The target is a Crp/Fnr family transcriptional regulator from Pseudomonadota.

Target sequence: MPTDESRLLELFNELNEADRHALIRYAEFLAGRPVAGLPQPQAAAPAEPVLPETPKPIPRPESESVIKAVKRLSESYYMLDKNKLLNETSPLVTEHVMYGKAAEEVIDRLETVFEEHYQAYLERWS

Starting binder: SEEERRRRRRRILEEILRQLERLIRRLRSVRVDDEEAREALEKLLRQIRKMVRYILRSGSPSEERFEQLVEFYEWALEQIEQYVREEERRRRQ

The predicted pose of the binder on its target:
Amino acid sequence: MPTDESRLLELFNELNEADRHALIRYAEFLAGRPVAGLPQPQAAAPAEPVLPETPKPIPRPESESVIKAVKRLSESYYMLDKNKLLNETSPLVTEHVMYGKAAEEVIDRLETVFEEHYQAYLERWS
Amino acid sequence: SEEERRRRRRRILEEILRQLERLIRRLRSVRVDDEEAREALEKLLRQIRKMVRYILRSGSPSEERFEQLVEFYEWALEQIEQYVREEERRRRQ
Repeated sequence: MPTDESRLLELFNELNEADRHALIRYAEFLAGRPVAGLPQPQAAAPAEPVLPETPKPIPRPESESVIKAVKRLSESYYMLDKNKLLNETSPLVTEHVMYGKAAEEVIDRLETVFEEHYQAYLERWS
Repeated sequence: SEEERRRRRRRILEEILRQLERLIRRLRSVRVDDEEAREALEKLLRQIRKMVRYILRSGSPSEERFEQLVEFYEWALEQIEQYVREEERRRRQ
């Protein structure tokens, strides 16, 4: 049987570069190290926008998993507070996975949650 | 074979459970500037842990339920990665 180290290296070599970085950061977090985002040439924290941002137009596919819907909606509504959305979306995903609520019903609820938060965001600018 | 796939799925869930327990413990021990984010992430991980424990007690997860749970877990890891990046950026301002 290959060792855990050998197995990890095989998997690491199969990953693309973005996934390799994710694996390293996850390993650093588990090891209790200070999680350094590598110092990269990156912009300073973005300034607050002058005008409200609009959602990216990402069409809802005919069929998708509940998690794919969360990812799609999170990408579309990138300007919204991620922590508040996380608190509201995770119970909805749980209704699907644990209690068998239909994916379409949960996705409809997710879209409503995101739309309501976006309206609240817009009210901030009025 | 189907039996091999079932065993593999179960082993993966057992590993995910071990990782969830480590992540939850780590999140509780870390002092952070954004405590609301830490609490939200901890709650998410506890929900996934509950799901994994439930499925493991139930014996054989269907392929569909297994895939849904793995996808949920991977999404949770992405949220943790984003949180870590935001904490580092905040420290550098």

All structures and outcomes here were computed, not measured in an assay.

The first variant carried A37E, in the binder's second helix. Predicted effect on affinity: essentially none. Alanine had only grazed the target's Asn83, and the longer glutamate rested against it, but the added contact was apparently worth little. The starting binder remained the best design so far.

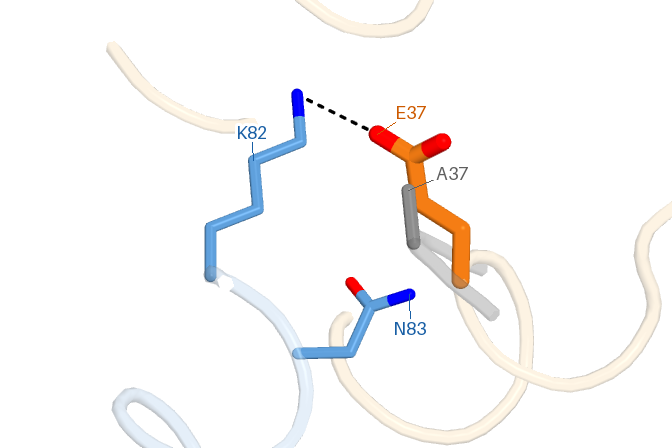
A37E near the target's Lys82 and Asn83, with the old side chain gray, the new one orange and target residues blue. Each close-up shows one of several predicted models, with close polar atoms joined by dashes; some don't hold up in repeat predictions, and the text doesn't count them.

The pair R26P and Q47L probably left the binder holding the target less tightly, and was dropped. In the first helix, Arg26 had lain against the target's Phe29, whereas proline met Leu30. In the second, Leu47 still touched the target's Ser90 but could not keep glutamine's hydrogen bond to it, and the binder shifted. Either a proline-strained helix or the missing bond could have been responsible.

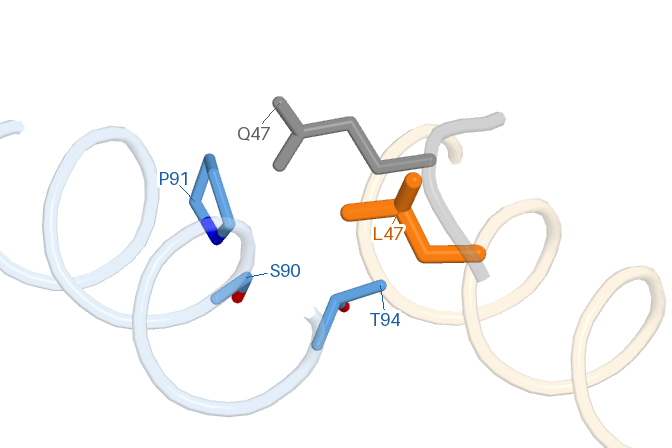
Q47L with the target's Ser90, Pro91 and Thr94.

With R5E and K43F, predicted binding was enhanced, and both were carried forward. Position 5, in the first helix, made no lasting contact as either residue. In the second helix, Lys43 had only brushed the target's Asn87, while phenylalanine packed against Asn87 and Pro91. The binder's Gln47 also moved its hydrogen bond from Ser90 to Thr94, and its Glu78 lost a salt bridge to Lys71. The ring's packing was a plausible source of the gain, though it was not tested alone.

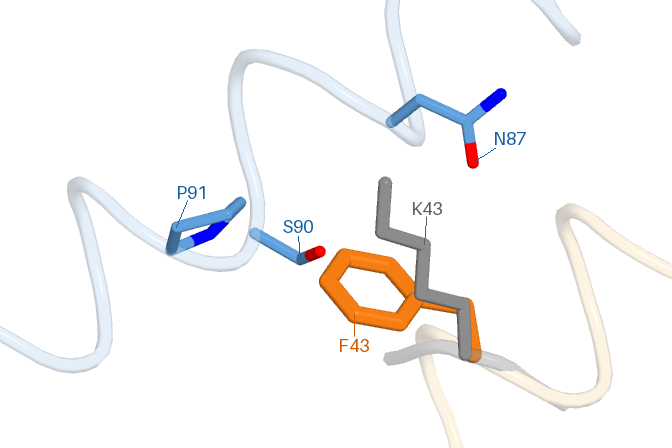
K43F with the target's Asn87, Ser90 and Pro91.

The I55F variant was predicted to be better able to bind, and became the best design so far. Isoleucine, late in the second helix, had made no stable contact, but phenylalanine reached the target's Val97. The longer side chain likely helped by covering this hydrophobic surface. The binder's Gln68 also settled against the target's His96.

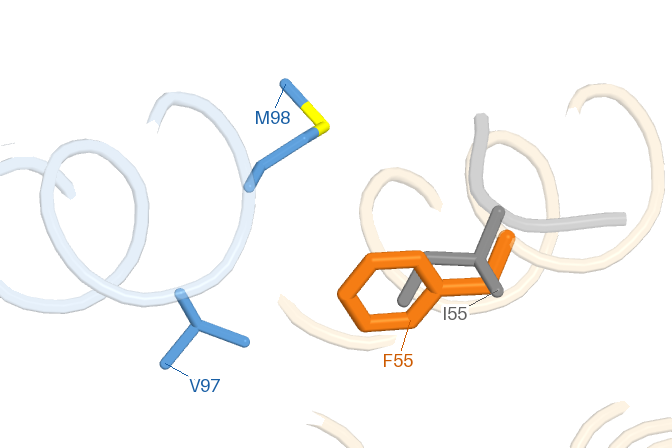
I55F with the target's Val97 and Met98.

Taken together, A40V and L41W appeared to strongly disfavor predicted binding, and neither was kept. Both lay in the second helix. Val40 added the target's Asn87 to alanine's contact with Asn83. Trp41 hydrogen-bonded to Asn83 and packed against Leu86, which leucine had scarcely reached. However, the binder's Phe43 lost Asn87. The extra bulk may have crowded this patch despite the new contacts.

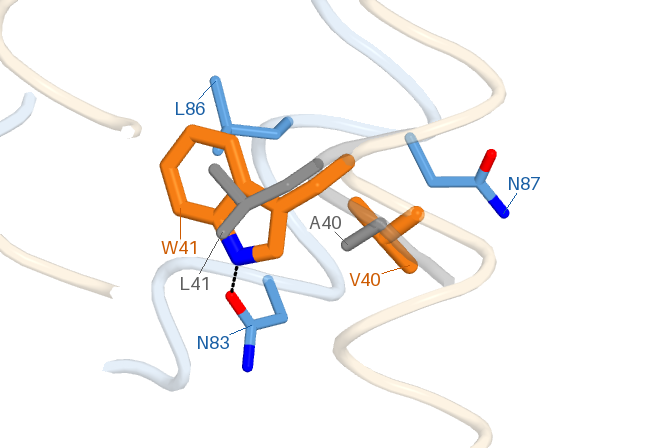
A40V and L41W with the target's Asn83, Leu86 and Asn87.

Once M51I and E74L went in, the best design so far was outperformed by a wide margin in predicted binding, and this variant replaced it. In the second helix, Met51 had touched the target's Val93, Thr94 and Val97; in the shifted complex, isoleucine touched Thr94, Val97 and Met98. In the third helix, Glu74 had lacked a regular partner, while leucine met the target's Leu15 and Asp19. A less flexible side chain at 51 and the removal of a negative charge near Asp19 could both have helped.

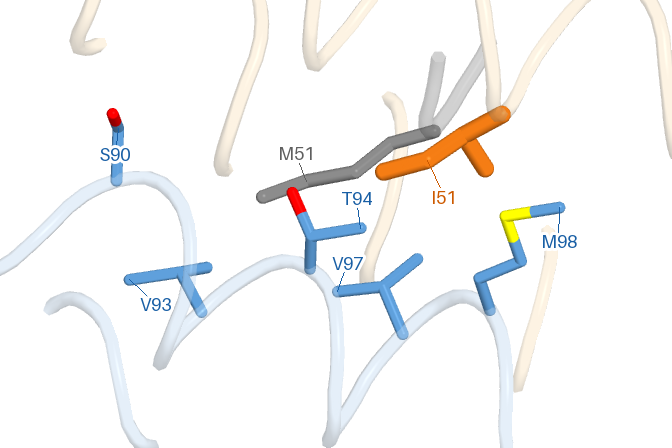
M51I with the target's Ser90, Val93, Thr94, Val97 and Met98.

Next came R92A, at the end of the third helix. Expected effect on affinity: none to speak of. The binder's placement changed, but neither side chain held on to the target, which fit the neutral result. Arg92 stayed.

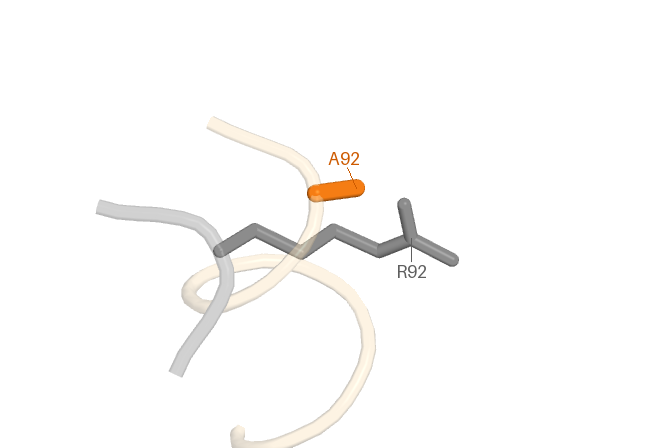
R92A, with the old binder laid onto the new pose and no target residue close enough to draw.

F43L probably left the binder holding the target about as tightly, and was not adopted. Leucine kept the target's Asn87 but lost Pro91. As the complex shifted, the binder's Leu44 picked up Leu86 and Ser90, and its Tyr73 hydrogen-bonded to the target's Tyr26. These gains may have compensated, so an aromatic ring at 43 did not seem essential.

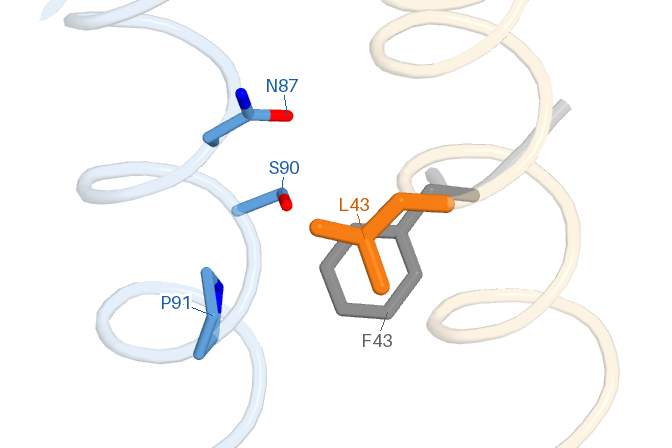
F43L with the target's Asn87, Ser90 and Pro91.

With L23I, in the first helix, predicted binding was preserved. Leucine had just skimmed the target's Leu30, whereas isoleucine packed against both Tyr26 and Leu30. Elsewhere, the binder's Gln68 lost its hydrogen bond to His96. The changes may have canceled out, and Leu23 was retained.

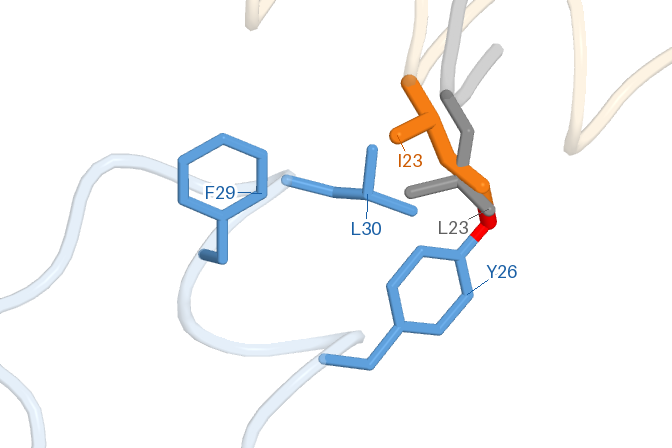
L23I with the target's Tyr26, Phe29 and Leu30.

The variant combining F72L and E78I, both in the third helix, was predicted to be far less able to bind and was set aside. Leu72 kept the target's Ile67 and Val93 but lost phenylalanine's contact with Ser90. Glu78 had by now regained its salt bridge to the target's Lys71, while lying near the like-charged Asp19; isoleucine engaged neither. The binder shifted, its Gln68 leaving Val97 and its Trp75 leaving Ile67. Thinner hydrophobic packing, the lost bridge or both could explain the drop.

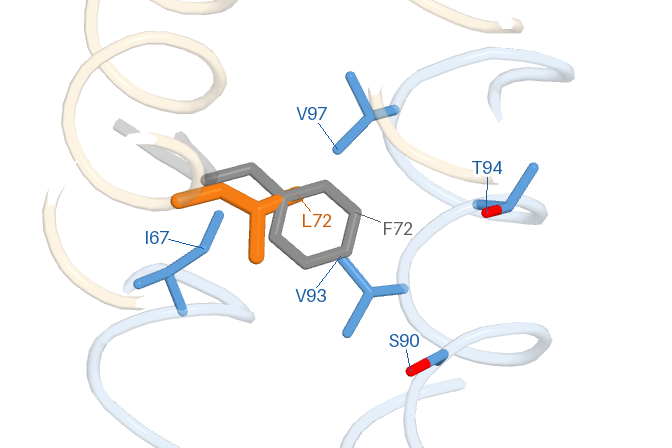
F72L with the target's Ile67, Ser90, Val93, Thr94 and Val97.

As a pair, E36I and E88M appeared neutral for predicted binding and were not kept. Ile36, in the second helix, maintained contact with the target's Asn83 and removed a negative charge near Asp81. In the third helix, Glu88 had hardly reached the target's Arg25, and methionine lay against Val35 instead. These seemingly helpful changes came with a shift and the loss of the hydrogen bond from the binder's Gln68 to His96, perhaps offsetting them.

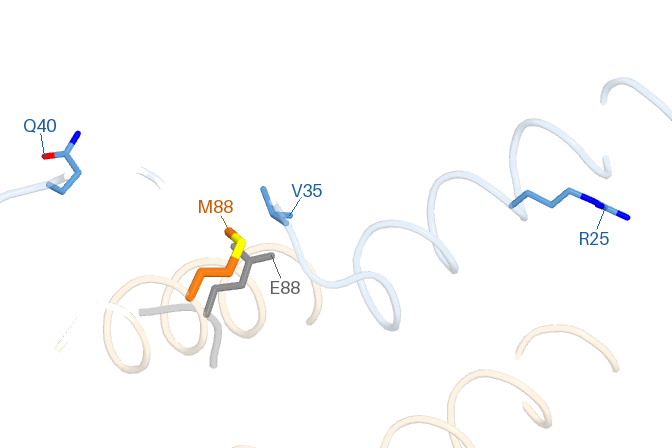
E88M with the target's Arg25, Val35 and Gln40.

With R65E and L74V in the third helix, the best design so far was roughly matched in predicted binding, and it stayed in place. Arg65 had hydrogen-bonded to the backbone of the target's Val97 and Met98, at the end of a helix, while glutamate only grazed Val97. Val74 gave up leucine's contacts with the target's Leu15 and Asp19. The binder shifted, with its Leu44 gaining Leu86 but its Gln47 and Phe55 losing packing. The contacts did not explain why so many losses cost so little.

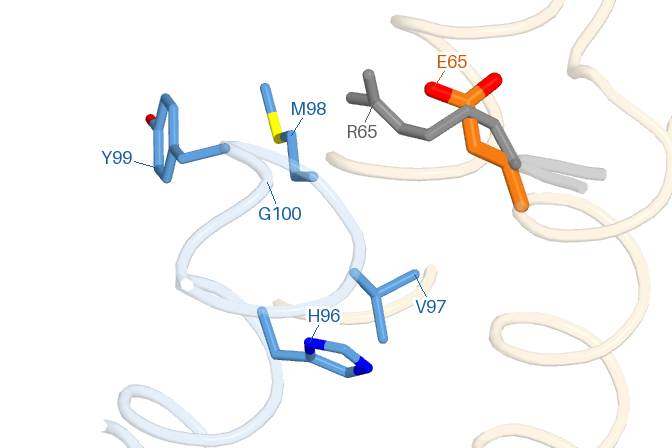
R65E with the target's His96, Val97, Met98, Tyr99 and Gly100.

W75Y changed an aromatic residue in the third helix. Predicted effect on affinity: beneficial. Tyrosine packed against the same target residues as tryptophan, namely Ile67, Val70, Lys71 and Leu86, although the binder sat differently. The smaller ring may have fitted this largely hydrophobic patch more comfortably, but the contacts alone did not show why. The substitution was carried forward.

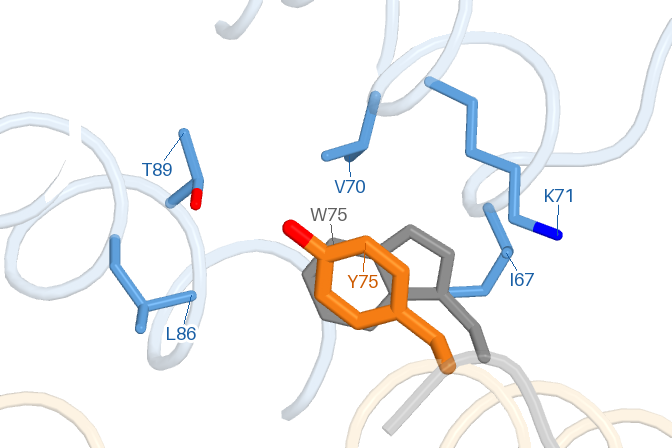
W75Y with the target's Ile67, Val70, Lys71, Leu86 and Thr89.

A37R and A40Y, in the second helix, probably left the binder holding the target less tightly, and both were discarded. Arg37 packed against and hydrogen-bonded to the target's Asn83, which alanine had barely met. Tyr40 added Lys84 and Asn87 to alanine's contacts with Asn83 and Leu86. As with A40V and L41W, more contact accompanied a poorer prediction. This hinted at limited room around position 40, though it was never changed alone.

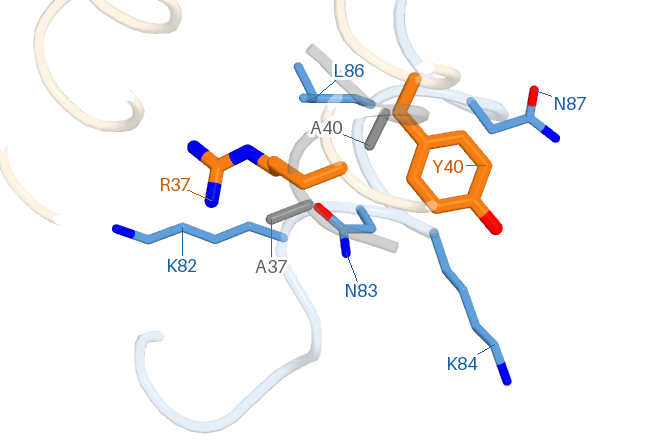
A37R and A40Y with the target's Lys82, Asn83, Lys84, Leu86 and Asn87.

With L41F and I51Q, both in the second helix, predicted binding was greatly diminished, and the pair was rejected. The complex could not be modelled reliably, so the new contacts were unknown. Leu41 had lightly touched the target's Leu86, and Ile51 had packed against Thr94, Val97 and Met98. A polar amide would plausibly suit that greasy patch poorly, but a bulky ring at 41 had also featured in an earlier large loss.

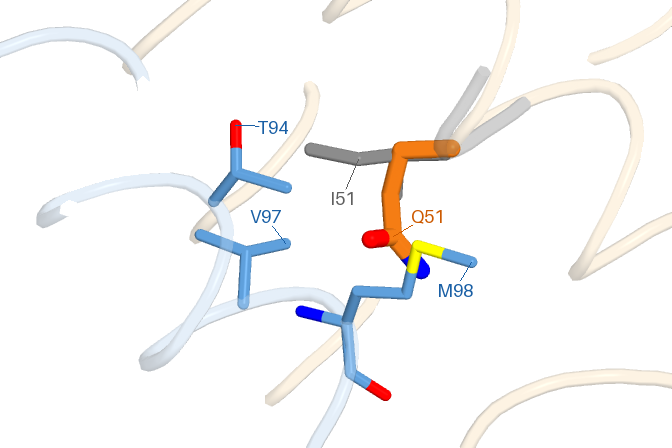
I51Q, with the variant laid onto the earlier design's pose, beside the target's Thr94, Val97 and Met98.

The E81V variant was predicted to be about as able to bind, and was not taken up. Glu81, in the third helix, had no persistent contact at this stage, whereas valine rested against the target's Arg25. The binder's Leu23 also gained Phe29 and Leu30, and its Arg26 gained Phe29. Extra packing on this part of the target again seemed to add little.

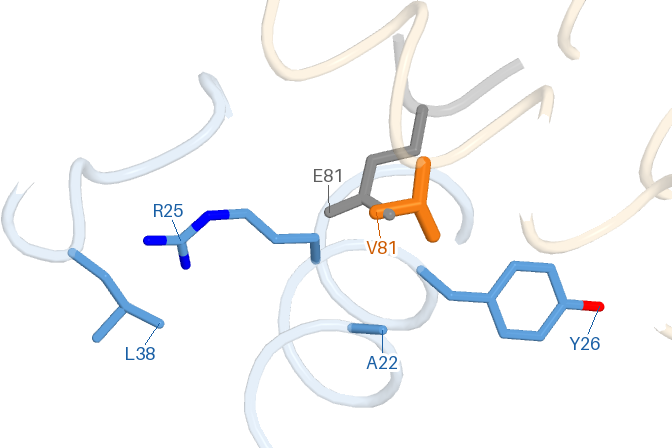
E81V with the target's Ala22, Arg25, Tyr26 and Leu38.

The best design overall carried R5E, K43F, M51I, I55F, E74L and W75Y. It was predicted to bind far better than the starting binder, with a confidently modelled interface.

Final binder: SEEEERRRRRRILEEILRQLERLIRRLRSVRVDDEEAREALEFLLRQIRKIVRYFLRSGSPSEERFEQLVEFYLYALEQIEQYVREEERRRRQ

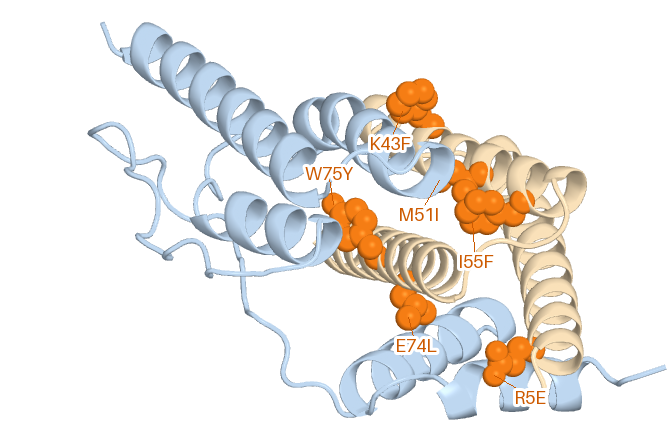
The final complex, with the target pale blue, the binder pale orange and side chains that differ from the start as orange spheres.

For this target, the predictions favored well-fitted hydrophobic side chains on the binder's second and third helices. Ile51 and Phe55 covered the patch formed by the target's Thr94, Val97 and Met98. Phe72 lay against Ile67 and Val93, and tyrosine was preferred to tryptophan at 75, against Ile67, Val70, Lys71 and Leu86. Position 43, beside the target's Asn87, accepted phenylalanine or leucine.

Polar contacts surrounded this core, including the binder's Gln47 with Thr94, Glu71 with Ser65 and Glu78 with Lys71, though their separate contributions were not established. Substitutions at binder positions 23, 36, 81, 88 and 92 made little difference.

The predictions argued for keeping Ala40 small and avoiding aromatic bulk at 41, near the target's Asn83 and Leu86. They also cautioned against a polar residue at 51, a smaller one at 72, proline at 26, and nonpolar replacements for Gln47 or Glu78. Each of these warnings came from paired substitutions, so none could be pinned on a single residue.